# A minibinder against the chaperone NapD

The target is the chaperone NapD from an unclassified Roseateles.

Target sequence: MPAEMHIASVVVQVLPRLLDAAAAAVDRMPSARLHGRSASGKLVVTLDGNTAGEILDQVGELQGLPGVVNVALVYQHVEPEPEPEPCLQEEPRP

Starting binder: SLTLETIIRIVREILERILKRILPDAYPERVAVVEYFGEYLRDTGSKGEIDPEPVREIVKKALKNQSPKTAEKVERIFRRLVEFFRFLLSLL

This is the structural model for those sequences.
């Protein structure tokens, strides 16, 4: 089955006392990358996935972190799998 | 920690990843596209206003050896990344 490339960026708003713990939790998520934090205590995170469901599962994980008030999806891109395999049948090429 | 430089880096890294998927064999062109886009983001971000007009010219220059369909797709990706860049600037 072709694999899609899903890239999303979210802004995670966290209660200030729990900001460092939330950042550490993001670092433990294998398909997430923390890029920085704003002066207002928001984390800017990118998420990778092979399906929309994998992106949504990671958003849900972030929403469940202690101290997280809000997770806003602010960017998303989906790219289909690169060129399919050549056809091995003896028919003319498409 | 969130600065103009960081925001430019986020957007450039996303573009680079998308271009590696779209143009896996066009190594020199991918590098040029990312660099031209980065220069555009820095210039636009430092002026405090987003002008989308240069996007088409950047794509035409960097991807002159690619099909028009590919160039159009990359231009659409650029425009969406410019909107994302504008949002990230609002967080500063």
């Amino acid at each position: 089955m072709p694999a899609e490339m899903h890239i999303a960026s979210v802004v995670v708003q966290v209660l200030p006392r729990l900001l460092d713990a939330a950042a550490a939790a993001v670092d433990r998520m294998p398909s997430a990358r923390l890029h920085g934090r704003s002066a207002s205590g928001k984390l800017v995170v990118t998420l990778d996935g092979n399906t929309a469901g994998e992106i949504l599962d990671q958003v849900g994980e972030l929403q469940g972190l202690p101290g997280v008030v809000n997770v806003a999806l602010v960017y998303q891109h989906v790219e289909p799998e690169p060129e399919p395999e050549p056809c091995l049948q003896e028919e003319p090429r498409p | 920690s969130l600065t103009l430089e960081t925001i430019i880096r986020i957007v450039r890294e996303i573009l680079e990843r998308i271009l590696k998927r779209i143009l896996p064999d066009a190594y020199p062109e991918r590098v040029a596209v990312v660099e031209y886009f980065g220069e555009y983001l820095r210039d636009t971000g430092s002026k405090g206003e987003i002008d989308p007009e240069p996007v088409r010219e950047i794509v035409k220059k960097a991807l002159k050896n690619q099909s028009p369909k590919t160039a159009e797709k990359v231009e659409r990706i650029f425009r969406r990344l410019v909107e994302f860049f504008r949002f990230l600037l609002s967080l500063l």

All structures and binding effects described here are computed predictions, and none is an experimental finding.

## Along the target's strands

Round 1 makes Ile10Thr/Leu91Ala in the binder, and predicted binding goes down. In helix 1, Thr10 still rests against NapD's His35 and adds a hydrogen bond to it. In helix 4, Leu91 grazes the target's Val11, Ser38, Lys42 and Val44, while alanine makes no lasting contact. Either change could be responsible.

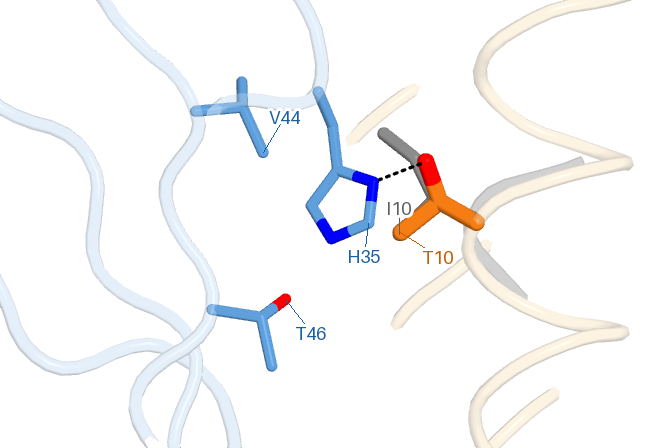
Ile10Thr beside NapD's His35, Val44 and Thr46, with the old side chain gray, the new one orange and target residues blue. Only one of the repeated predictions is pictured each time, with dashes for its possible hydrogen bonds; only those that persist from model to model count as bonds in the text.

Round 2 tries Glu13Pro/Phe84Ile, which computationally binds far worse than the running best, still the starting design. The model cannot place this binder reliably. Proline may disrupt helix 1, and isoleucine may poorly replace the helix 4 ring that covers NapD's Ser9, Val74 and Tyr75.

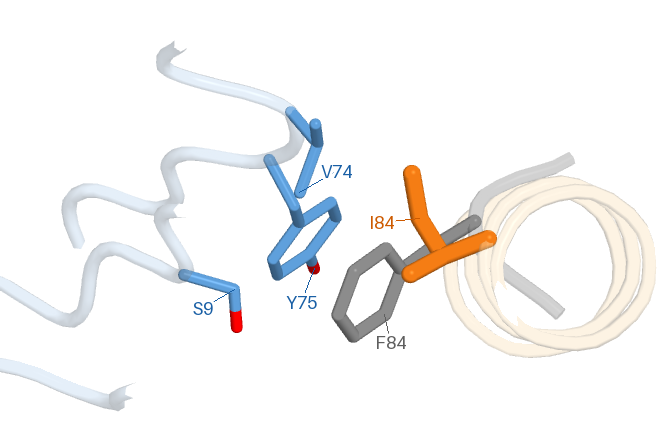
Phe84Ile with the target's Ser9, Val74 and Tyr75.

## Around NapD's Glu79 and Ile7

With Ile22Thr/Tyr27Arg in round 3, modeling suggests the binder gains affinity, and the pair becomes the running best. Ile22, in helix 1, merely leans on NapD's Glu79, whereas threonine hydrogen-bonds to it, plausibly a better match for a carboxylate. The binder's Arg21 and Lys69 also pick up polar contacts. Position 27, in helix 2, has no steady target contact with either residue, but its contribution cannot be separated out.

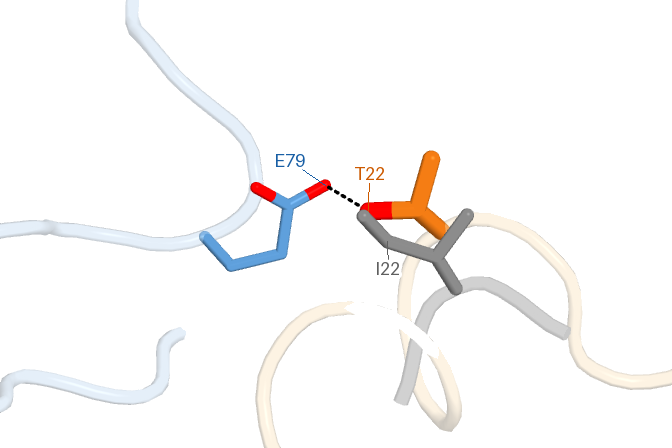
Ile22Thr next to the target's Glu79.

Round 4, Arg17Lys/Asp25His, leaves predicted binding about level and is not kept. Lysine in helix 1 preserves arginine's salt bridge to NapD's Asp48 and its packing on Ile7, losing the touch on Met5. Loop position 25 stays clear of the target.

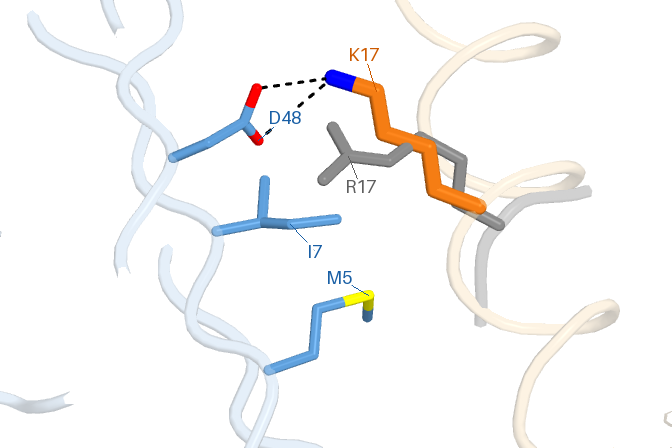
Arg17Lys with the target's Met5, Ile7 and Asp48.

In round 5, Lys73Phe/Leu91Arg compares very unfavorably with the running best in the calculation, and no dependable pose emerges. Phenylalanine cannot form the salt bridge that Lys73, in helix 4, makes with NapD's Glu79. Arginine, meanwhile, brings charge to a position near target valines. Both are plausible liabilities.

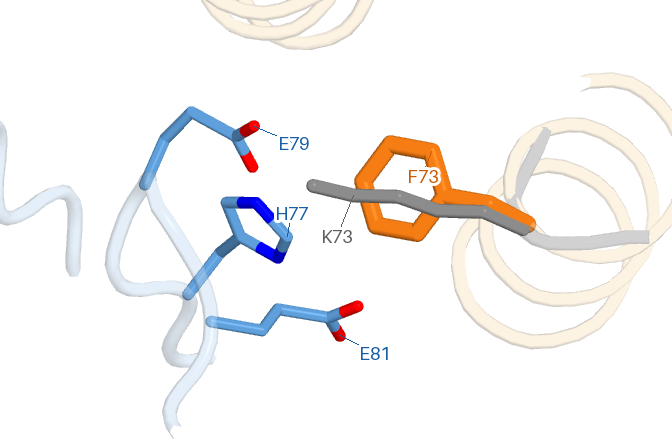
Lys73Phe, laid onto the earlier design's pose, with the target's His77, Glu79 and Glu81.

Round 6 brings Ser1Tyr/Ile14Val, and the model has the binder losing much affinity. The terminal tyrosine settles against NapD's Arg37, and Val14, in helix 1, reaches Ile7 and Tyr75 just as isoleucine does. The binder's Lys69 loses its bridge to the target's Glu83, but that also happens in round 4 without penalty. The contacts don't explain the drop.

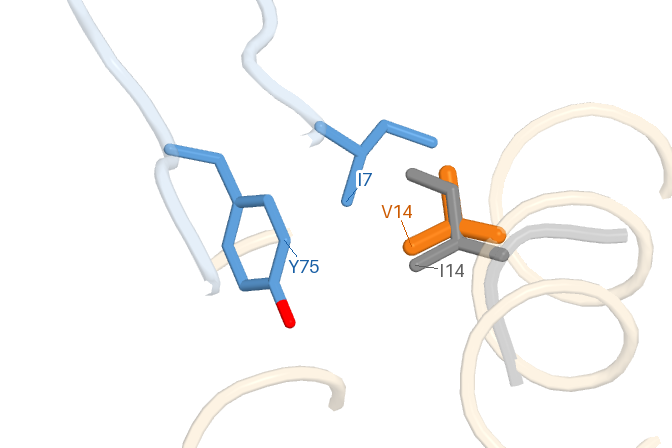
Ile14Val beside the target's Ile7 and Tyr75.

For round 7, Arg21Ile/Arg80Leu, predicted binding falls steeply. Ile21, in helix 1, keeps NapD's Met5 and Glu79 but gives up arginine's packing on Met1 and hydrogen bond to the Pro2 backbone. Leu80, in helix 4, trades hydrogen bonds with the target's Gln76 backbone and His77 for packing on Tyr75. Thr22's hydrogen bond disappears too, and added greasy contact apparently cannot compensate.

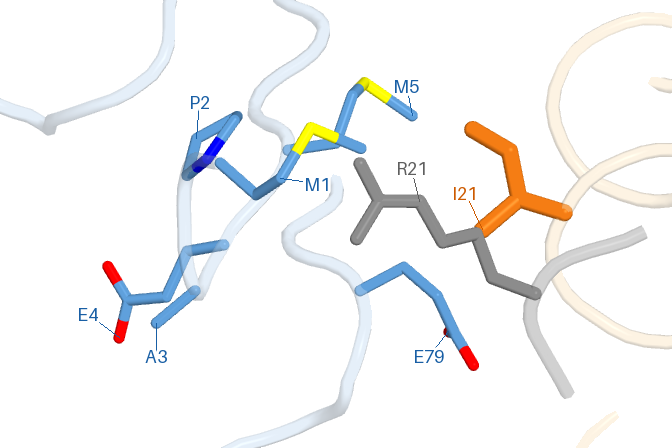
Arg21Ile with the target's Met1 through Met5 and Glu79.

## His35 and the Val74–Tyr75 patch of NapD

Round 8's Ile10Met/Ile77Val binds comparably to the running best in the model and is set aside. Methionine extends beyond NapD's His35 to Val44 and Thr46, while the shorter Val77, in helix 4, nearly loses the target's His77. The effects may cancel, or both may be small.

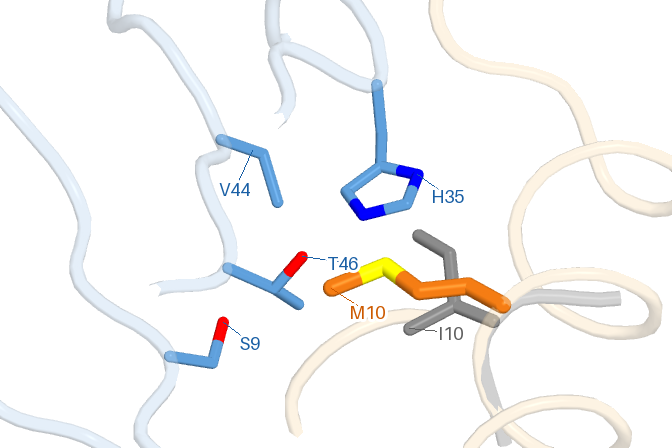
Ile10Met among the target's Ser9, His35, Val44 and Thr46.

With Arg9Glu/Phe87Leu in round 9, modeled affinity holds, and the running best stands. The charge reversal in helix 1 involves no persistent target contact. Leu87, in helix 4, keeps NapD's Val74 but lets go of Val11, suggesting that this ring is dispensable.

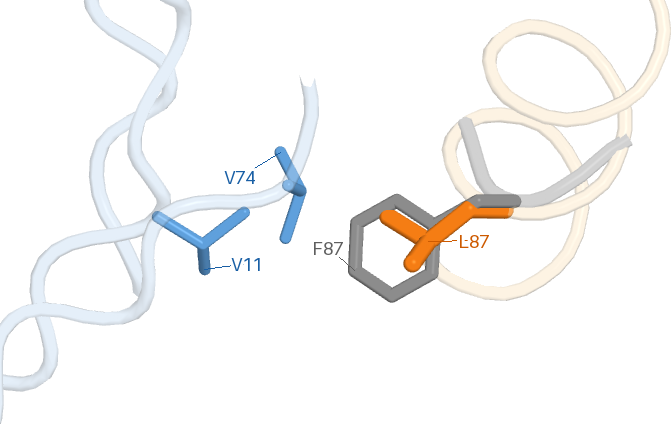
Phe87Leu with the target's Val11 and Val74.

Round 10 makes Ile10Ala/Phe78Met, and predicted binding rises, so this becomes the running best. Alanine still touches NapD's His35, and position 78, in helix 4, has no steady target contact before or after. Elsewhere, the binder's Ile18 now packs on the target's Met5, and Leu88 on Val44. The helices may seat differently, though neither change can be credited alone.

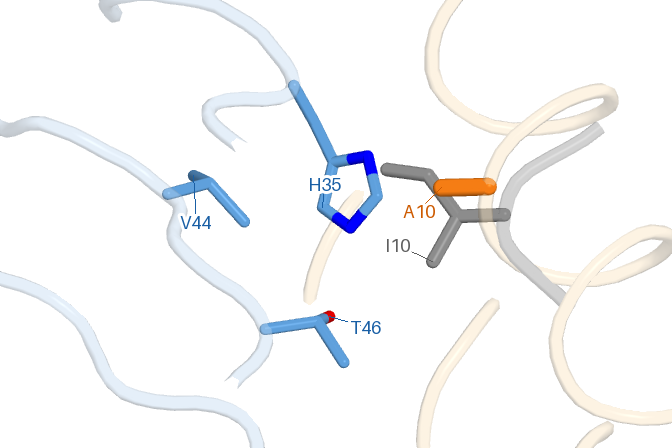
Ile10Ala near the target's His35, Val44 and Thr46.

In round 11, Arg80Gly/Phe84Leu computes as a weaker binder than the running best. Arg80 now forms a salt bridge with NapD's Glu81, which glycine forfeits, probably loosening the helix as well. Leu84 keeps the target's Ser9 and Tyr75 but misses Val74.

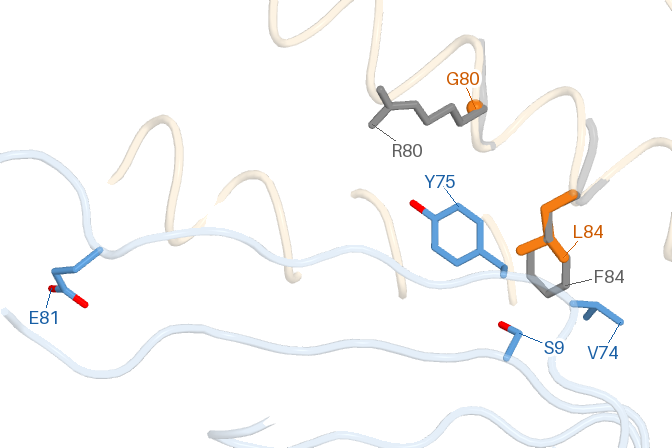
Phe84Leu and Arg80Gly with the target's Ser9, Val74, Tyr75 and Glu81.

Round 12 tries Arg80Ile/Leu88Ala, and modeling indicates a large loss of affinity. Ile80 exchanges the bridge to NapD's Glu81 for packing on Tyr75, while Ala88, further along helix 4, no longer reaches Val44. Every replacement of Arg80 has accompanied a loss, which suggests its polar reach matters, although it is never changed alone.

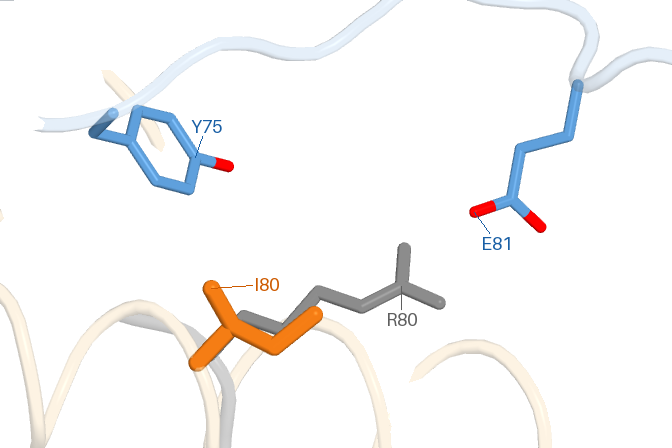
Arg80Ile with the target's Tyr75 and Glu81.

Round 13, Arg17Gly/Phe87Val, barely moves predicted binding and is not carried forward. Glycine abandons NapD's Asp48 and Ile7, but also removes a positive charge close to the target's Arg33, which may offset the loss. Val87, like leucine earlier, retains only the target's Val74.

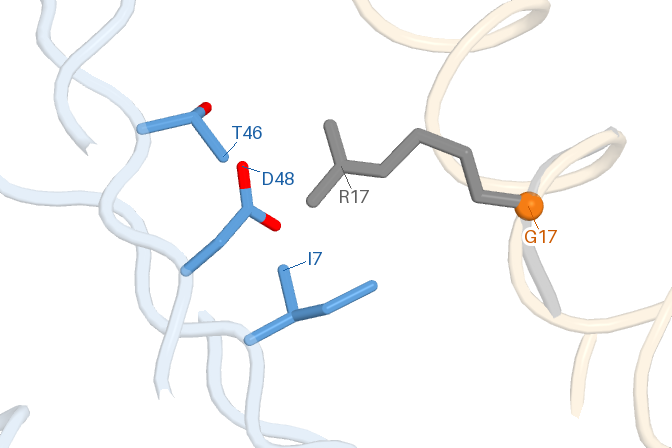
Arg17Gly with the target's Ile7, Thr46 and Asp48.

## The binder's N-terminus and helix 4

With Leu2Asn/Arg21His in round 14, the binder compares very poorly with the running best in the calculation. Leu2 lies against NapD's Gly36, Ser38 and Val44 and pairs backbone to backbone with Arg37. Asparagine holds none of this, perhaps because the leucine side chain seats the loop. His21, like isoleucine before it, loses the target's Met1 and Pro2.

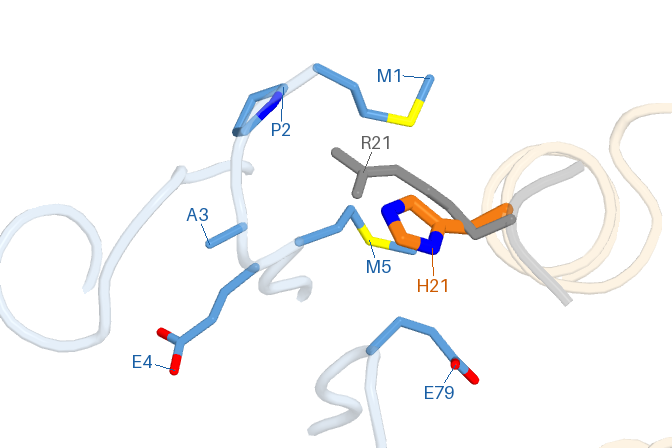
Arg21His with the target's Met1 through Met5 and Glu79.

Round 15 introduces Leu81Lys/Phe84Pro, and modeled affinity drops sharply. Lys81 still lies on NapD's Tyr75 but brings charge to a hydrophobic contact. Pro84 keeps only Tyr75 of the ring's partners and probably distorts helix 4, and the binder's Phe87 slips off the target's Val11.

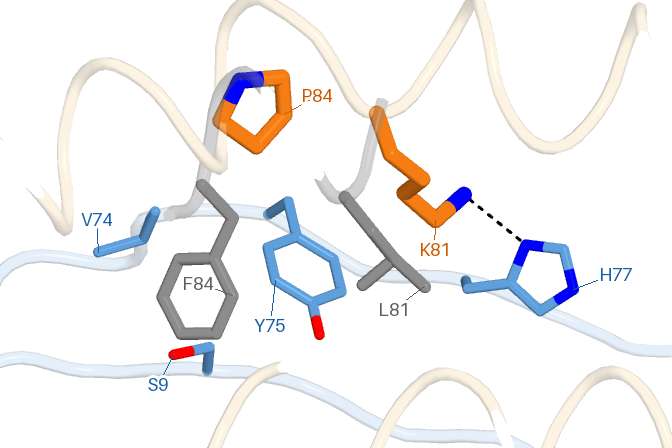
Phe84Pro and Leu81Lys with the target's Ser9, Val74, Tyr75 and His77.

For round 16, Ile77Leu/Leu91Asp, predicted binding is far lower. Leu77 still packs on NapD's His77, and Asp91 even gains a salt bridge to Lys42, though Phe87 again loses the target's Val11. Alanine, arginine and aspartate at position 91 all come with losses, so leucine may contribute more than its light contacts imply.

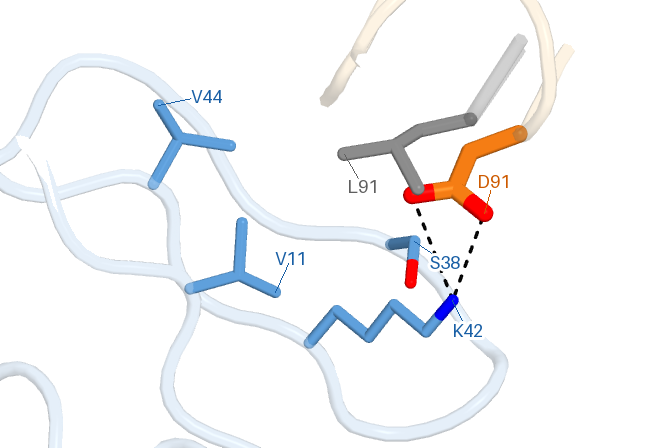
Leu91Asp with the target's Val11, Ser38, Lys42 and Val44.

Round 17's Arg17Lys/Phe84Tyr matches the running best computationally and is not adopted. Lysine again keeps NapD's Asp48 and Ile7. Tyrosine preserves the packing on the target's Ser9, Val74 and Tyr75 and adds a hydrogen bond to Ser9, without evident benefit. It is the only replacement at 84 that comes without a loss, which points to a preference for an aromatic ring.

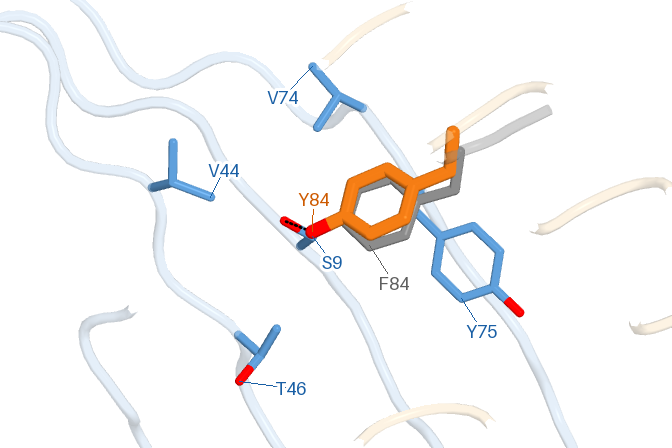
Phe84Tyr with the target's Ser9, Val44, Thr46, Val74 and Tyr75.

## What NapD wants from a binder

The best design is that of round 10, carrying Ile10Ala/Ile22Thr/Tyr27Arg/Phe78Met. It is predicted to bind far better than the start, with a confidently modeled interface.

Final binder: SLTLETIIRAVREILERILKRTLPDARPERVAVVEYFGEYLRDTGSKGEIDPEPVREIVKKALKNQSPKTAEKVERIMRRLVEFFRFLLSLL

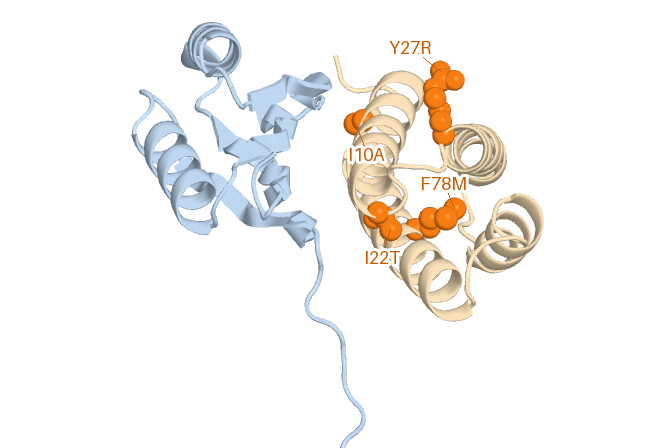
The final complex, with NapD pale blue, the binder pale orange and side chains that differ from the start as orange spheres.

Because the changes come in pairs, these preferences are inferences. The predictions favor a hydrophobic face on NapD's strands, with an aromatic residue at binder position 84 over the target's Ser9, Val74 and Tyr75. Around it, they favor keeping the binder's Ile14, Leu81, Leu88 and Leu91, along with Leu2 beside the target's Arg37. The binder's Ile18 and Ile77 complete this face against NapD's His77. Alanine suffices at binder position 10, while 17 and 87 tolerate smaller side chains.

Toward NapD's acidic Glu79 and Glu81, the predictions favor polar partners: Thr22, Lys73 and Arg80, with Arg21 reaching to the target's N-terminus. They disfavor making those positions hydrophobic, putting proline in either contact helix, and placing charge at 81 or 91, even where a new salt bridge can form.